Q: What surface of the target does the binder cover?

A: The target is a putative Se/S carrier protein-like domain-containing protein from Paenibacillus. The binder, a nanobody, covers a helical face and the strands beside it. All structures and outcomes here are computed, not measured.

Q: Here are the sequences, each numbered sequentially rather than by an antibody scheme.

Target: MNGTEAEEWLLAFDSTQHALRMEMLMDYLELDIDTCPTPAQITAGCALSIQFQPDDLEAVRTLIRTERIEIRGIFYKQDDQYIQLIESVEE

Starting nanobody: EVQLVESGGGLVQPGGSLRLSCAASGRTSSIYITGWFRQAPGKGRELVASITSSDGSTYYPDSVEGRFTISRDNAKRMVYLQMNSLRAEDTAVYYCAALAPVSPNKLVWYWGQGTQVTVSS

Modelled complex:
């Protein structure tokens, strides 16, 4: 199956507070991020997501755990489809 | 492009109240979230309230929960921050901010100029 290389990674939130906290933490660490609306494929609401670089995945996962950030999930984009990374049962 | 103008800041006694106002103009229909942030001298900028445009859901950090209330008047394109039971620690510049598109898939915060709130000890 082609499209295994993600073009961008997306951290999706249901909580505005946690999204904004995470944005501030990631910016403090000088990670290259962009805040965006959560794609409709993932949720239809007015929710926030943060795009981040694939090389930063471990830093992102560490922040989520250490700062107890509530997330909807981590996604990557492949052929115009968002695929959720299945890592654990948390969230 | 969204423009925001804050008003209502000032000097207030501990235990007192203030109401901050934020007038929004420009492409206000594209706003996802409006929020109030504050920054005290020597501190980082802190979110103190937010309200979603879609359903009016609100969020507050623990430091202000129960004391601060964000509300909106869509007809007037106004967002308010009611601050009650003010403490010296609430002294800061308060910013209205709106999260809105700069391009189809990128959101940025548009910021007002800030309004000073000083709570005298």
């Amino acid at each position: 199956m082609n499209g295994t290389e993600a073009e961008e990674w997306l951290l999706a939130f249901d909580s505005t507070q946690h999204a904004l906290r995470m944005e501030m933490l990631m910016d403090y660490l000088e990670l290259d991020i962009d805040t965006c609306p959560t794609p409709a494929q993932i949720t239809a609401g007015c929710a926030l997501s943060i795009q981040f670089q694939p090389d930063d995945l471990e830093a992102v996962r560490t922040l989520i755990r250490t700062e107890r950030i509530e997330i909807r999930g981590i996604f990557y984009k492949q052929d115009d489809q968002y695929i959720q990374l299945i890592e654990s049962v948390e969230e | 492009e969204v423009q925001l103008v804050e008003s209502g800041g000032g000097l207030v006694q501990p235990g007192g109240s203030l109401r901050l106002s934020c007038a929004a103009s420009g492409r206000t229909s594209s706003i996802y979230i409006t929020g109030w942030f504050r920054q005290a001298p020597g501190k980082g900028r802190e979110l103190v309230a937010s309200i979603t445009s879609s359903d009016g859901s609100t969020y507050y950090p623990d430091s202000v929960e129960g004391r601060f209330t964000i509300s909106r008047d869509n007809a007037k394109r106004m967002v308010y921050l009611q601050m009650n039971s003010l403490r010296a620690e609430d002294t800061a510049v308060y910013y209205c901010a709106a999260l809105a598109p700069v391009s189809p898939n990128k959101l940025v915060w548009y910021w007002g100029q800030g309004t000073q709130v000083t709570v005298s000890s």

What does Y59N do in the binder's CDR2?

A: Tyr59 only grazes Gln17 on the target's helix. Predicted affinity is essentially unchanged. Asn59 rests against Gln17 with no evident gain, so the starting design remains the reference, the best so far.

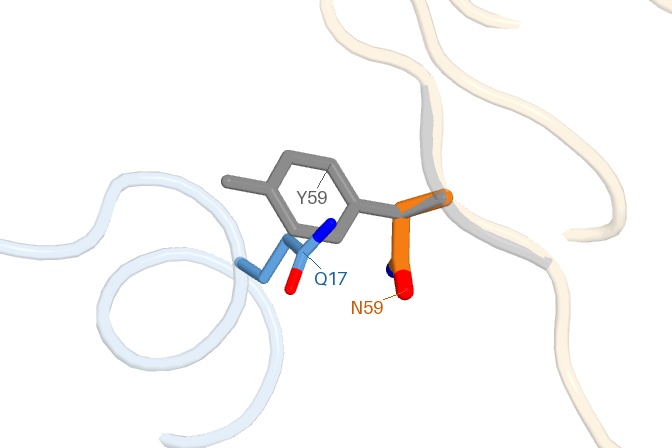
Y59N beside target Gln17, with the old binder laid onto the new pose (old side chain gray, new orange, target residues blue). Throughout, dashed lines are the polar contacts of just the one model drawn; the discussion ignores those that don't recur across predictions.

Q: And L107P, in CDR3?

A: Leu107 lies against target Thr35, Cys36 and Pro37, and forms a backbone hydrogen bond with Thr35. The change is predicted to destabilize the complex severely. No reliable pose emerges. Proline lacks a backbone NH and restricts the chain, which may disrupt that pairing.

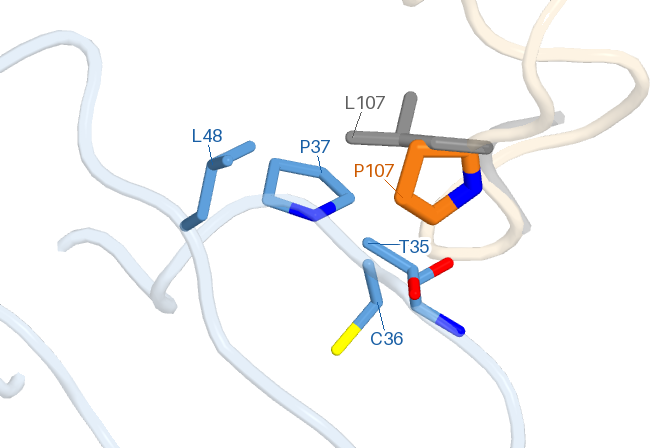
L107P overlaid on the earlier pose, near target Thr35, Cys36, Pro37 and Leu48.

Q: What about Y59D+L107K+W109S?

A: Besides Tyr59 and Leu107, this replaces CDR3's Trp109, which touches target Leu20 and hydrogen-bonds to Glu23. The calculation strongly disfavors it and finds no dependable pose. Losing two hydrophobic side chains is a plausible cause, but the three changes cannot be separated.

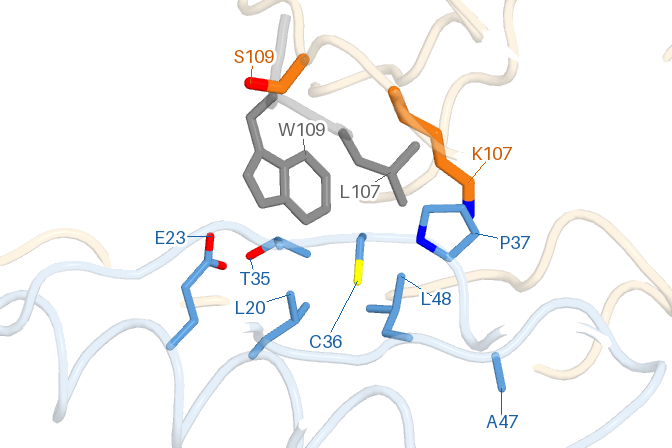
L107K+W109S overlaid on the earlier pose, near target Leu20, Glu23 and Thr35 to Pro37.

Q: How does L99V fare?

A: Leu99, in CDR3, just brushes target Thr35 and Leu48. Predicted affinity decreases sharply, and the binder's placement becomes uncertain. Such light contacts do not explain this; leucine may help shape the loop.

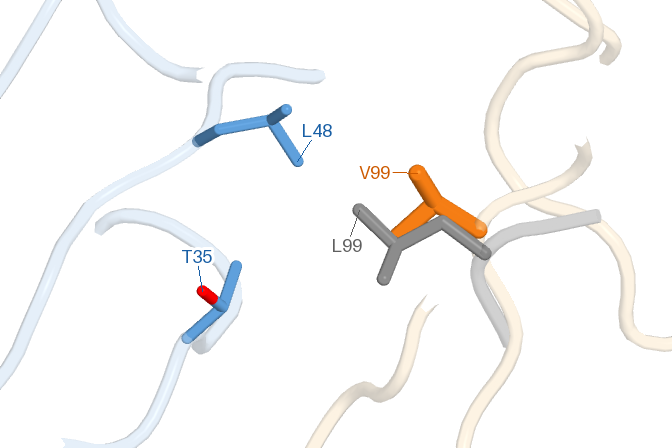
L99V near target Thr35 and Leu48.

Q: What happens with Y32W+S57E+N105D?

A: Tyr32 in CDR1 touches target Cys46, Ser57 in CDR2 has no lasting contact, and Asn105 in CDR3 skims Cys36 and Pro37. The design is predicted to bind more tightly and becomes the reference. Trp32 spreads over Pro37, Cys46 and Leu48, while Glu57 stays clear and Asp105 remains marginal. The larger ring probably suits this nonpolar patch, though the gain belongs to all three changes together.

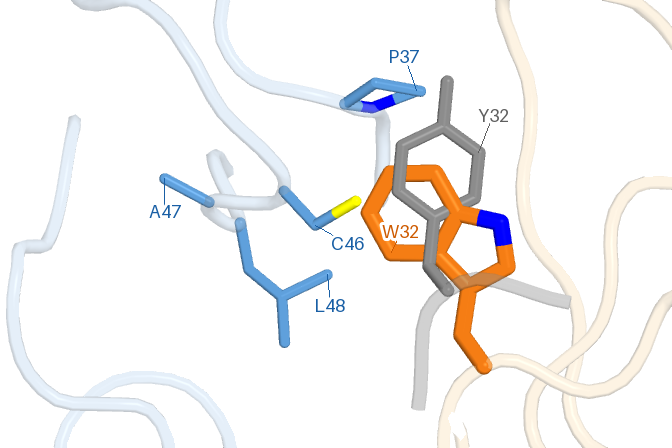
Y32W against target Pro37, Cys46, Ala47 and Leu48.

Q: From there, W32Y+I33M+W109F?

A: Trp32 covers that patch, neighboring Ile33 touches target Thr16 and Leu20, and Trp109 meets Leu20 and Glu23. The combination is predicted to impair binding greatly, with no trustworthy pose. Phenylalanine cannot donate a hydrogen bond to Glu23, but either CDR1 change could also be responsible.

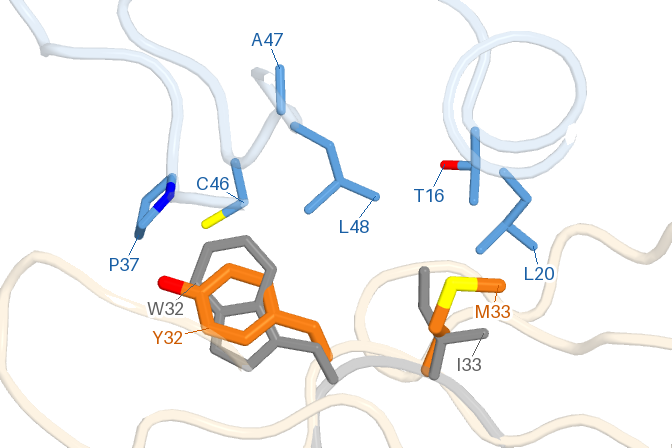
W32Y+I33M near target Thr16, Leu20, Pro37, Cys46 and Leu48.

Q: And W32V on its own?

A: This replaces the ring lying on Pro37, Cys46 and Leu48. Predicted affinity decreases. Val32 keeps no steady contact, presumably being too short, and binder Lys106 loses its packing against target Asp34.

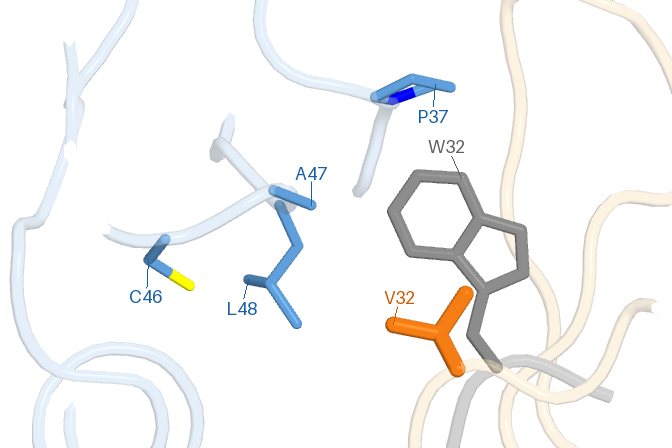
W32V near target Pro37, Cys46, Ala47 and Leu48.

Q: What does L107F do?

A: Leu107 still pairs with Thr35 and lies along the target strand. The design is predicted to bind far more weakly and has no convincing pose. Phenylalanine keeps both the backbone NH and a hydrophobic character, so side-chain shape probably matters too.

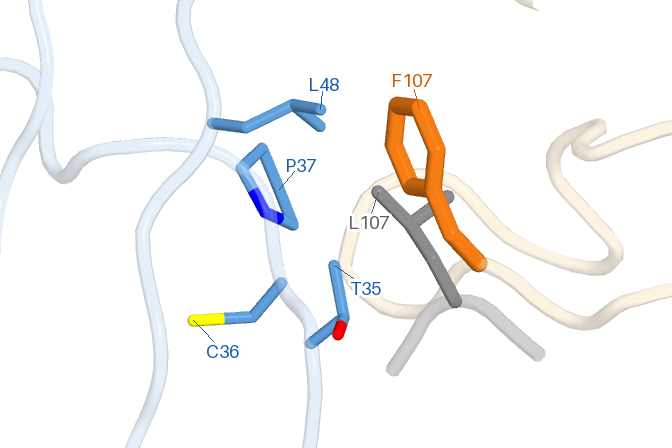
L107F near target Thr35, Cys36, Pro37 and Leu48.

Q: How about Y59W?

A: In this reference, Tyr59 rests on target Gln17 and hydrogen-bonds to it. The calculation is indifferent. Trp59 keeps both interactions, so its extra bulk seems to add nothing, and Tyr59 stays.

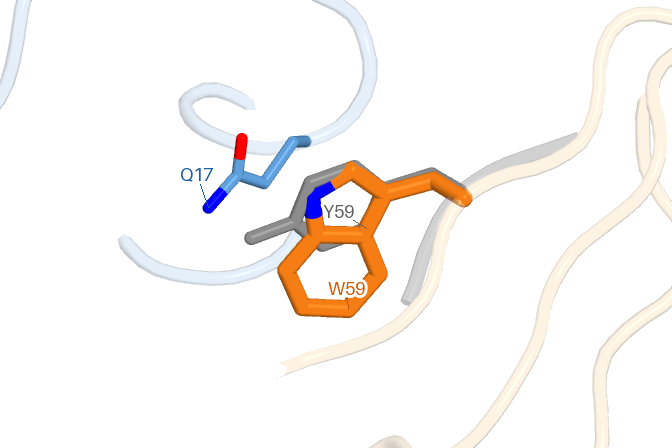
Y59W beside target Gln17.

Q: And D105G+L107Y+W109F?

A: Asp105 skims the target strand, Leu107 pairs with it, and Trp109 holds Leu20 and Glu23. These changes are predicted to destabilize the complex greatly, leaving the pose unresolved. An aromatic at 107 and a lost hydrogen-bond donor at 109 are both suspects, neither isolated here.

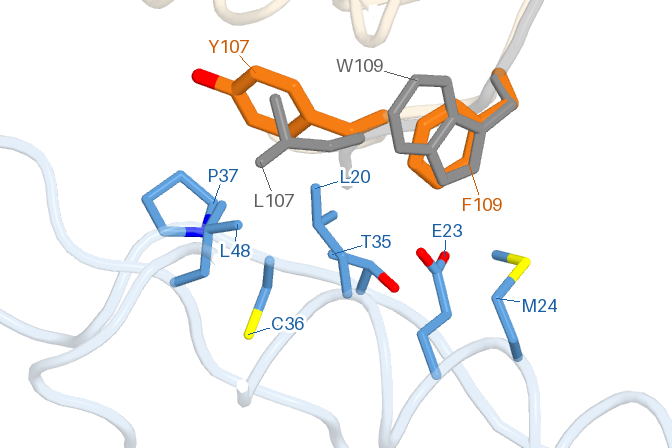
L107Y+W109F overlaid on the earlier pose, near target Leu20, Glu23, Met24 and Thr35 to Pro37.

Q: What does Y59N do in this background?

A: It replaces a tyrosine that now hydrogen-bonds to Gln17. Predicted affinity stays about level, and the reference stands. Asn59 touches Gln17 without that bond, suggesting the bond contributes little.

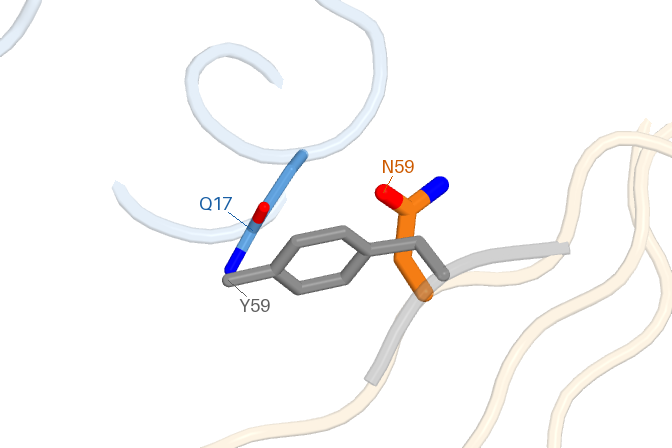
Y59N beside target Gln17.

Q: What about S50V, in CDR2?

A: Ser50 has no consistent contact with the target. The change is predicted to improve binding and is carried forward. Val50 reaches target Leu20, while the binder's framework Leu47 loses its contact there. A nonpolar side chain is likely a better neighbor for Leu20 than a hydroxyl.

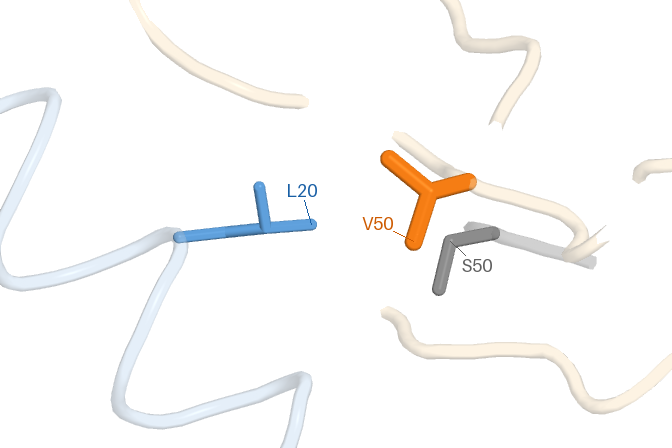
S50V beside target Leu20.

Q: And then V50F?

A: Val50 touches only Leu20. With phenylalanine, predicted affinity increases, making this the reference. The ring spans target Thr16, Gln17 and Leu20, probably burying surface that valine cannot reach.

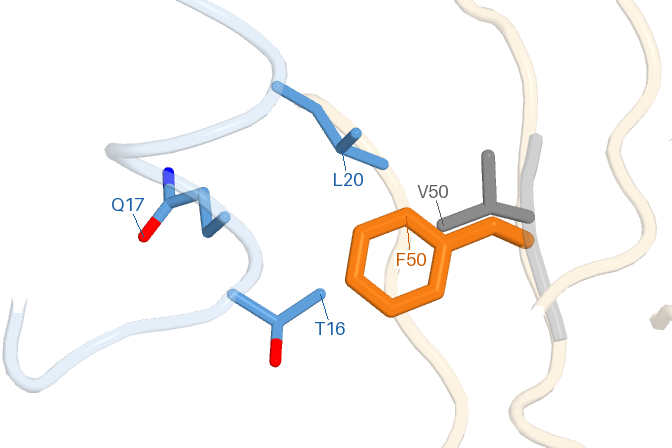
V50F against target Thr16, Gln17 and Leu20.

Q: How does F50P+Y59W+L107Y fare?

A: Phe50 covers those three residues, Tyr59 touches Gln17, and Leu107 now reaches Leu48 as well as Thr35 to Pro37. The design is heavily disfavored by the calculation, and no clear pose results. Y59W was neutral earlier, so the lost ring at 50 and the added one at 107 are likelier causes.

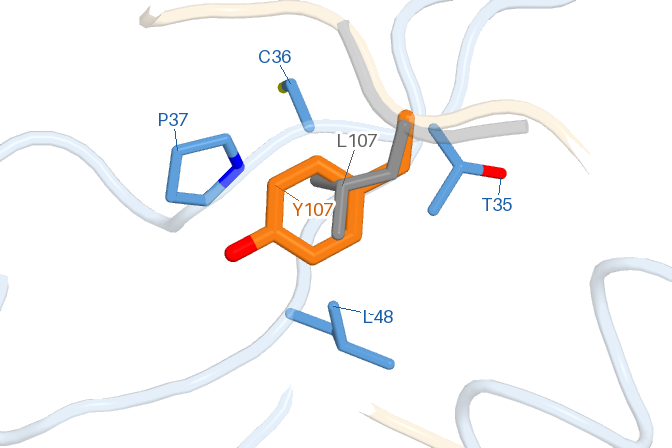
L107Y near target Thr35, Cys36, Pro37 and Leu48.

Q: What does I33K do?

A: Ile33 sits against target Leu20. Lysine is predicted to impair binding severely, and the model cannot place the binder reliably. Burying a charge in hydrophobic surroundings is the probable cost.

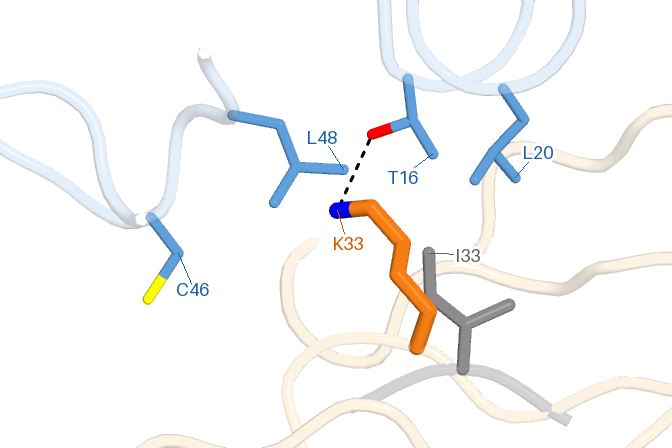
I33K near target Thr16, Leu20, Cys46 and Leu48.

Q: And F50I+Y59R+L107V?

A: Phe50 and Tyr59 face the helix, and Leu107 the strands. Predicted affinity decreases steeply, with no settled pose. Smaller, beta-branched side chains may fill positions 50 and 107 poorly, though the arginine could contribute too.

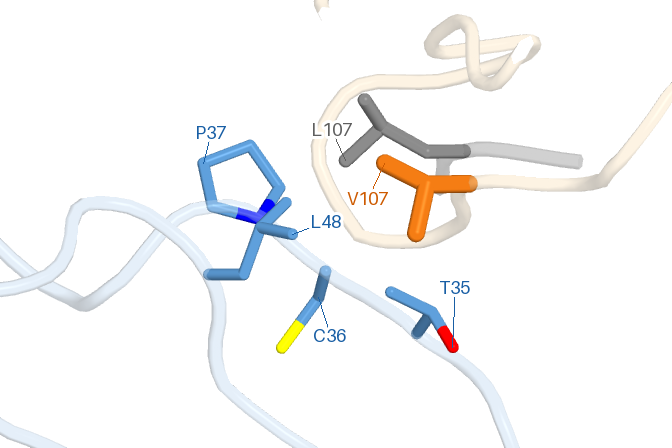
L107V overlaid on the earlier pose, near target Thr35, Cys36, Pro37 and Leu48.

Q: What about W32V with Phe50 present?

A: Trp32 here lies on target Pro37, Ala47 and Leu48. The design is predicted to bind more weakly. Val32 again makes no lasting contact, so this patch seems to need a large side chain in either background.

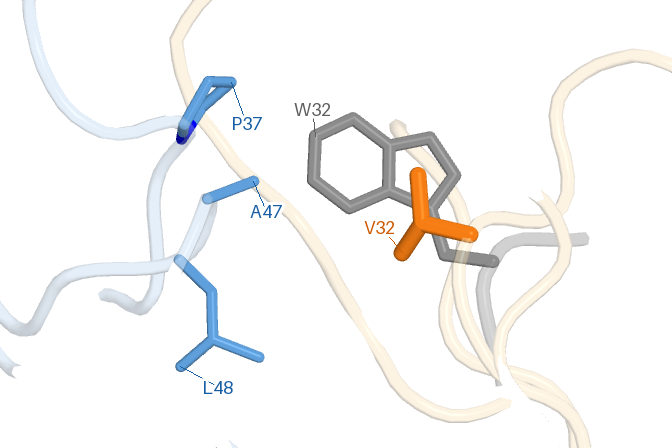
W32V near target Pro37, Ala47 and Leu48.

Q: And D105Y?

A: Asp105 only skims target Thr35, Cys36 and Pro37. Predicted binding hardly moves, so the reference is kept. Tyr105 touches the same residues just as lightly, suggesting a peripheral position.

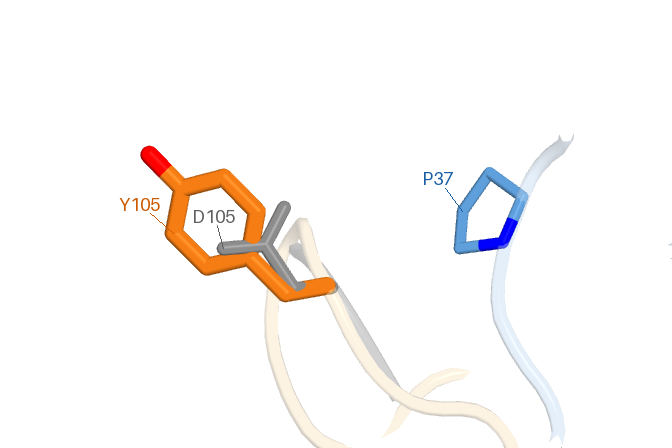
D105Y near target Pro37.

Q: Which design is best overall?

A: The one carrying Y32W+S50F+S57E+N105D. It is predicted to bind far more tightly than the start, with a confidently modelled interface.

Final nanobody: EVQLVESGGGLVQPGGSLRLSCAASGRTSSIWITGWFRQAPGKGRELVAFITSSDGETYYPDSVEGRFTISRDNAKRMVYLQMNSLRAEDTAVYYCAALAPVSPDKLVWYWGQGTQVTVSS

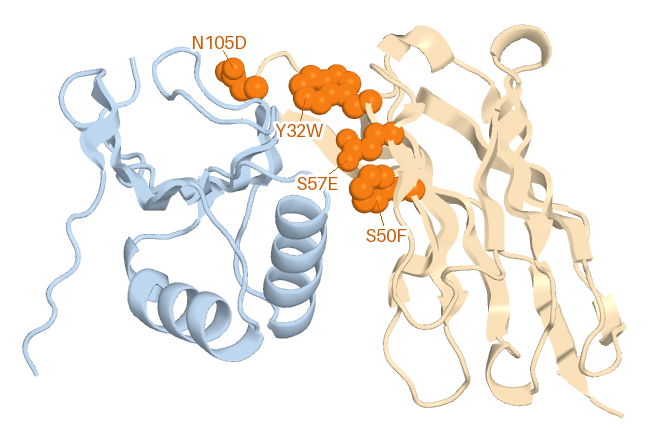
The final complex, with the target pale blue, the binder pale orange and the side chains that differ from the start as orange spheres.

Q: What does this target want from a binder?

A: The predictions favor hydrophobic cover on both the helix and the strands. On the helix, that means an aromatic ring at binder position 50 over Thr16, Gln17 and Leu20, nonpolar Ile33 against Leu20, and framework Phe37 and Leu47 on Met24. Trp109 adds packing on Leu20 and a hydrogen bond to Glu23, though it was never changed alone.

On the strands, they favor a large ring at binder position 32 over Pro37, Ala47 and Leu48, with Leu99 beside Leu48 and Leu107 pairing its backbone with Thr35. Binder Lys106 forms a salt bridge with Asp34, but its worth is untested.

Positions 59 and 105 tolerate the single changes tried. The calculations argue against shrinking Trp32 or Leu99, putting lysine at 33, or replacing Leu107, since every design that altered that leucine is predicted to bind far more weakly.